# Side-chain replacements in a minibinder for human riboflavin kinase

The target is human riboflavin kinase.

Target sequence: MRHLPYFCRGQVVRGFGRGSKQLGIPTANFPEQVVDNLPADISTGIYYGWASVGSGDVHKMVVSIGWNPYYKNTKKSMETHIMHTFKEDFYGEILNVAIVGYLRPEKNFDSLESLISAIQGDIEEAKKRLELPEHLKIKEDNFFQVSKSKIMNGH

Starting binder: MTGKEKEILRQAEEAVERLKKIEDPKDRKDEAMLALAEMVRNASLEDVELYMFNLVTLMAKEGVHMDDPLAIDLAMFRSNAGEIWRRDHQ

Structure prediction before any mutation:
């Protein structure tokens, strides 16, 4: 992809996520302005990369890029799924994301079996690809090091 | 089918009827995950797994859209279900 790796950060906003929060798997959503800045040639689909919350560790993640249902084909949506079980609520924290690769186009699912087999495969493939040297170097990028040093807290 | 299994199925049917009335995919995902969270609090792990199977099966049968964000959340829950259940039953 011409625009990958793509880096973005913003304050985590909460939508209707009470159930996912209770289960310890809340999705992380950026403010609309951050999503609107996605390059136009980043198509909809499932992507993989790295994410951190505030000054926390960098984790593997997948991100779903789709269309906003209220602005069909004009505004994208973005939902980040971090491969880490968080013990604490991080809403309002800064989300730091690096999108490094494309996995596949959007899918619809019609059974638990197909959902499990397809998504488990996606997660394992993302984890595998993130161990490639070119992607591991992004995990150590200064983009994430600035976040860990908490230099931004002074601003 | 046992009486418990029939009750779990009925609860999944009721959840799907609520989901059908929700047009926004994000709101629908939130409602589905909330129904799952309530089941975790009130049922055995075995019953939670049966409920999730019934819920997904009925969503597909009734034409309730299952997009990638919901599918990913469900798969992540499934991978950690035992740990999540034990945490909530401390």
């Amino acid at each position: 992809m011409r625009h990958l790796p793509y880096f973005c950060r913003g304050q985590v906003v909460r939508g209707f996520g009470r159930g996912s929060k209770q289960l310890g798997i809340p999705t992380a959503n950026f403010p609309e302005q951050v999503v609107d800045n996605l390059p136009a040639d980043i198509s909809t689909g499932i992507y993989y990369g790295w994410a951190s919350v505030g000054s926390g560790d960098v984790h593997k993640m997948v991100v779903s890029i789709g269309w906003n249902p209220y602005y069909k084909n004009t505004k994208k949506s973005m939902e980040t799924h971090i491969m880490h079980t968080f013990k604490e609520d991080f809403y309002g924290e800064i989300l730091n994301v690096a999108i490094v690769g494309y996995l596949r186009p959007e899918k619809n699912f019609d059974s638990l079996e197909s959902l499990i087999s397809a998504i488990q495969g996606d997660i394992e493939e993302a984890k595998k690809r993130l161990e490639l040297p070119e992607h591991l170097k992004i995990k150590e990028d200064n983009f994430f090091q600035v976040s860990k040093s908490k230099i931004m807290n002074g601003h | 089918m046992t009486g418990k299994e029939k009750e779990i199925l009925r609860q999944a049917e009721e959840a799907v009827e609520r989901l059908k009335k929700i047009e926004d995919p994000k709101d629908r995902k939130d409602e589905a995950m909330l129904a799952l969270a309530e089941m975790v609090r009130n049922a055995s792990l075995e019953d939670v797994e049966l409920y999730m199977f019934n819920l997904v099966t009925l969503m597909a049968k009734e034409g309730v859209h299952m997009d990638d964000p919901l599918a990913i959340d469900l798969a992540m829950f499934r991978s950690n279900a035992g740990e999540i259940w034990r945490r909530d039953h401390q």

All structures and outcomes here are computed by a structure prediction model rather than measured.

## Around target G19 and L112

Binder M33, in helix 2, rests against target G19. What does the replacement M33Q do?

Prediction: The variant scores far below the starting design, which remains the baseline. The model finds no reliable placement for it. Glycine leaves its backbone exposed, and a nonpolar side chain may cover that surface better than an amide.

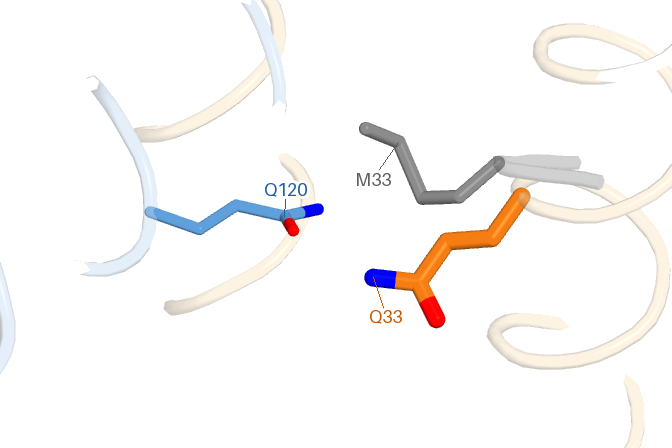
M33Q near target Q120, with the old binder laid onto the new pose; the old side chain is gray, the new one orange and target residues blue. The close-ups each come from a single predicted structure, whose polar contacts are dashed; the text goes by what most predictions agree on, which may be fewer bonds.

Binder M52, in helix 3, only grazes target L112. How does M52F fare?

Prediction: It scores below the baseline. F52 does lean on target L112, but binder M66 loses its backbone hydrogen bond to target F109 and its contact with target L115. The rigid ring may disturb the neighboring fit.

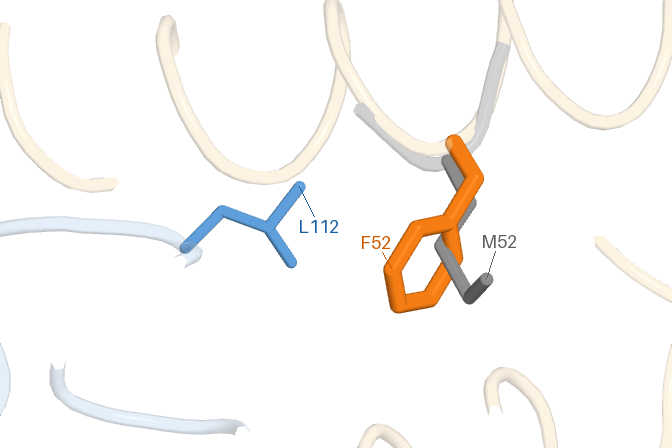
M52F beside target L112.

Binder D27, in helix 2, touches target F16, while binder F77, in helix 4, meets target L23. What follows from D27V+F77Y?

Prediction: The pair falls far below the baseline, with no dependable binding geometry. A hydroxyl may be unwelcome beside leucine, but either replacement could be responsible.

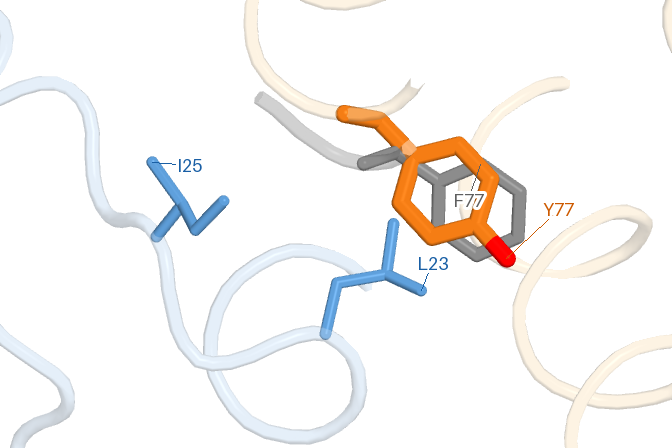
F77Y with target L23 and I25.

## Helix 3 and the target's D110 loop

Binder A60, in helix 3, sits against target D110. Where does A60I land?

Prediction: It scores far above the starting design and becomes the baseline. I60 reaches target S111 as well as D110. The larger branched side chain probably fills space along this loop, outweighing losses elsewhere, including binder M66's backbone hydrogen bond.

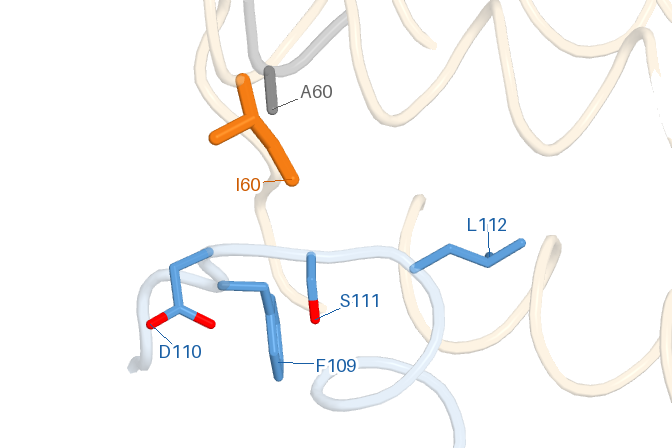
A60I with target F109, D110, S111 and L112.

Binder I60 covers target D110 and S111, and binder F77 touches target L23. What happens with I60W+F77L?

Prediction: This variant scores far below the baseline and cannot be placed with confidence. Tryptophan may be too bulky for the loop, or leucine may not substitute for the ring; the two effects are not separated.

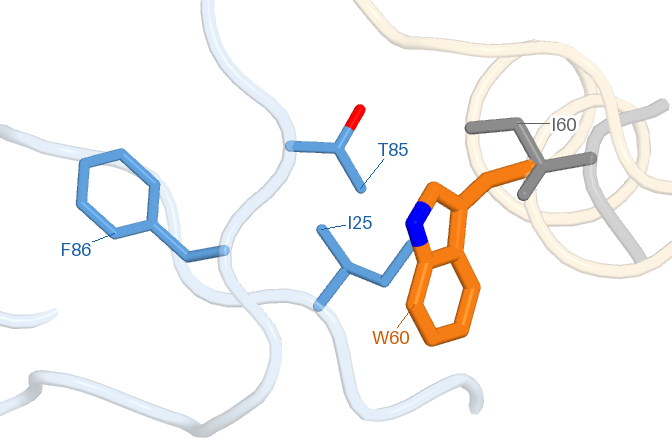
I60W with target I25, T85 and F86, the old binder overlaid on the new pose.

Along the same target loop that I60 touches, binder loop residue H65 hydrogen-bonds to target N108. What about I60N+H65S?

Prediction: The result is far below the baseline, and the binder's position is uncertain. Losing isoleucine's nonpolar surface, histidine's reach, or both could account for it.

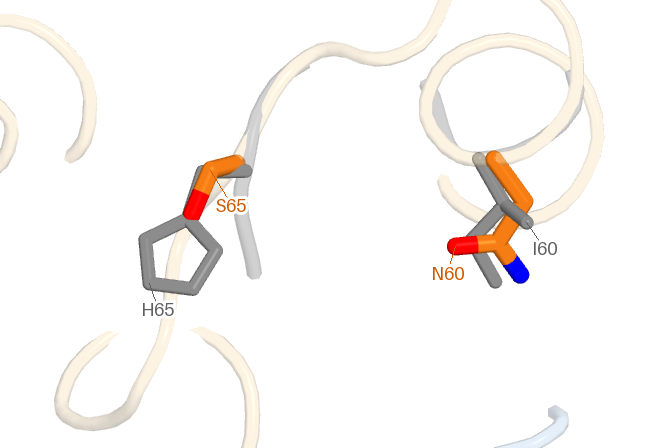
I60N+H65S, with the old binder superimposed on the new pose.

## Charged side chains of helices 2 and 4

In the current baseline, binder D27 has no consistent target contact. Does D27E matter?

Prediction: Despite keeping the charge, it scores far below the baseline. E27 also lacks a steady partner, so local contacts do not explain the drop. Elsewhere, binder K29 loses its salt bridge to target E79.

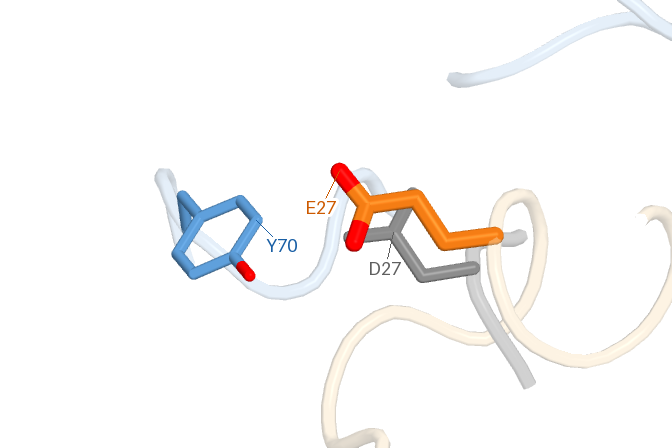
D27E near target Y70.

Binder D68, in helix 4, forms a salt bridge with target R104, hydrogen-bonds to the target K107 backbone and touches target I46. How does D68V compare?

Prediction: It comes in below the baseline. V68 merely rests on target E106. Valine's side chain can make neither polar interaction, suggesting that this site prefers a carboxylate.

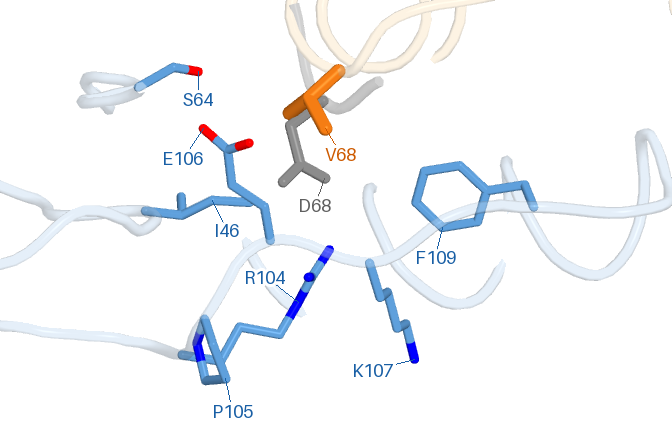
D68V among target residues including I46, R104, E106 and K107.

Binder K29, in helix 2, pairs its charge with target E79. What is the effect of K29Y?

Prediction: The variant ends up far below the baseline. Y29 hydrogen-bonds to target S20 and T27, while binder D73 loses its own bond to that serine. The new bonds apparently do not repay this loss and that of the salt bridge.

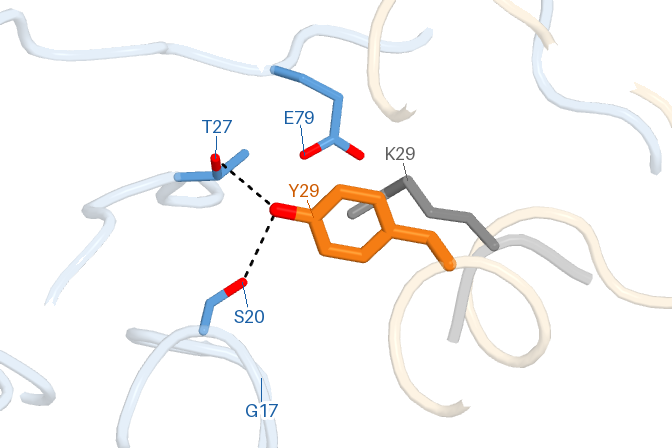
K29Y with target G17, S20, T27 and E79.

## The target's strands and flanking helices

Binder M52 brushes target L112, and binder A81, in helix 4, has no stable target partner. What does M52F+A81L yield?

Prediction: Together they score below the baseline. F52 hardly reaches target L112, and L81 finds no lasting contact. Packing changes elsewhere, so the added bulk may act indirectly.

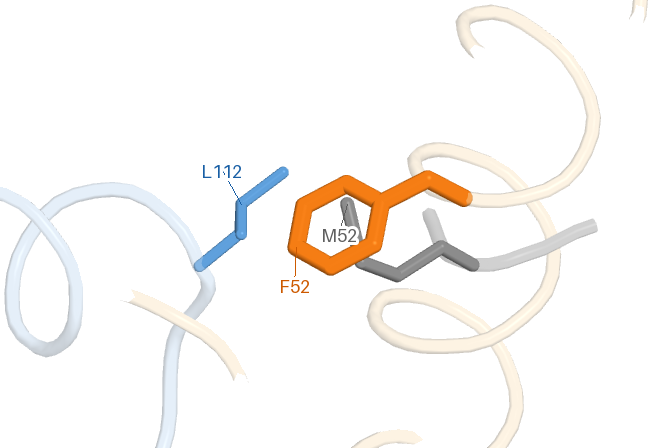
M52F, from the paired replacement, near target L112.

Binder P69, in helix 4, lies against target strand residue S64. How does P69S do?

Prediction: P69S scores above the baseline and is carried forward with A60I. S69 touches and hydrogen-bonds to target E79, and binder I72 regains contact with target V62. Serine likely helps by offering the carboxylate a donor, which proline lacks.

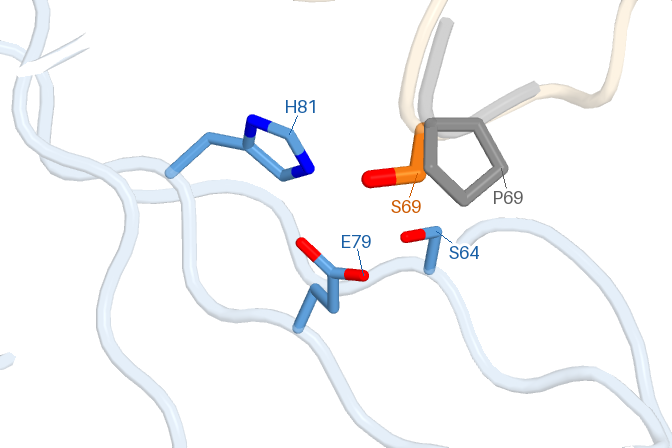
P69S with target S64, E79 and H81.

Binder loop residue E23 touches target Y70, and binder L34, in helix 2, spans target R18 and G19. What comes of E23Y+L34V?

Prediction: The pair drops below the baseline. Y23 has no persistent contact, V34 keeps only target R18, and the binder shifts position. Valine's shorter reach may contribute, though neither replacement is tested alone.

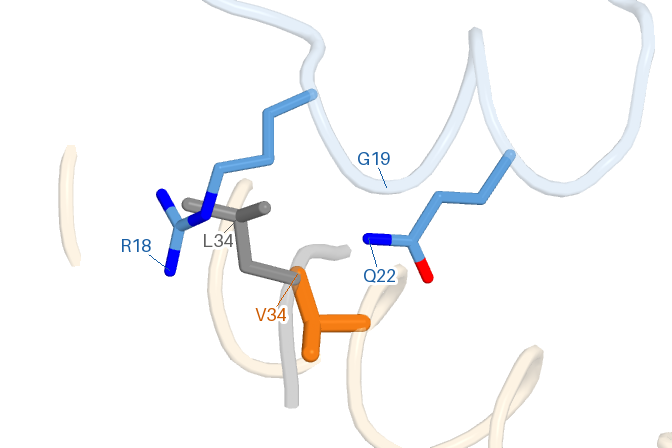
L34V with target R18, G19 and Q22.

Binder loop residue M66 meets target L115, and binder A75, in helix 4, meets target I119. Where does M66I+A75V stand?

Prediction: It scores above the baseline, and both replacements are kept. I66 still touches target L115, while V75 contacts both target I116 and I119. Fuller coverage of this hydrophobic helix face is a plausible reason, but the credit belongs to the pair.

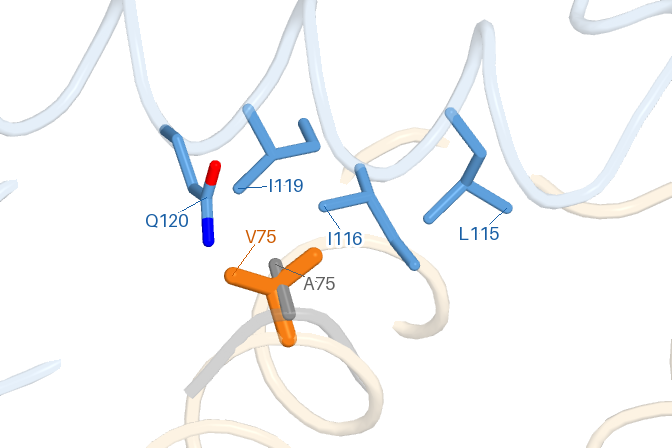
A75V with target L115, I116, I119 and Q120.

Binder F53, in helix 3, lies on target L112, and binder S79, in helix 4, scarcely reaches target Q120. What does F53R+S79E bring?

Prediction: The variant edges slightly above the baseline and replaces it. R53 keeps the contact with target L112, presumably through its aliphatic stem, and binder E79 hydrogen-bonds to target Q120. Glutamate's longer reach may help, although either replacement could supply the small gain.

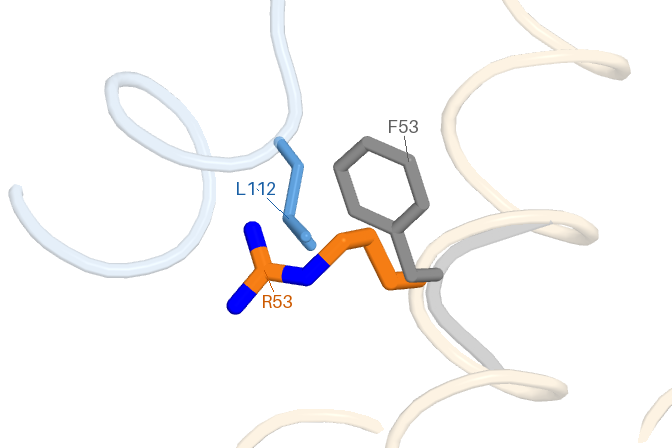
F53R beside target L112.

## The whole interface

The best design carries F53R+A60I+M66I+P69S+A75V+S79E. It scores far above the start, and its interface is confidently predicted.

Final binder: MTGKEKEILRQAEEAVERLKKIEDPKDRKDEAMLALAEMVRNASLEDVELYMRNLVTLMIKEGVHIDDSLAIDLVMFRENAGEIWRRDHQ

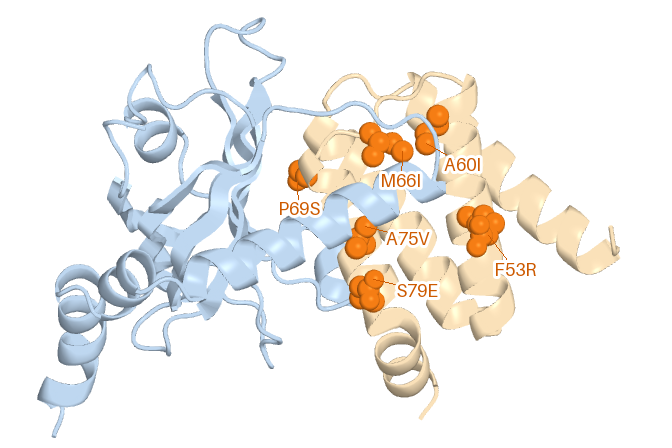
The final complex, with the target pale blue, the binder pale orange and side chains that differ from the start as orange spheres.

The predictions favor a binder that covers two nonpolar target surfaces. Binder I66, A71, I72 and V75 cover the helix face formed by target L115, I116 and I119, while binder A37, V40, M76, F77 and I84 gather around target L23 and I25. The clearest single gain comes from isoleucine at binder position 60, against target D110 and S111. At binder position 33, methionine is preferred to glutamine.

They also favor matched polar partners: lysine at binder position 29 and a small hydrogen-bond donor at 69 for target E79, and aspartate at binder position 68 for target R104. Binder R53 and E79 have only slight, joint support.

The modelled results argue against removing the charges of binder K29 and D68, placing phenylalanine at 52, or lengthening D27 to glutamate. Tryptophan or asparagine at binder position 60 and replacements of binder F77 also look risky, though they appear only in pairs.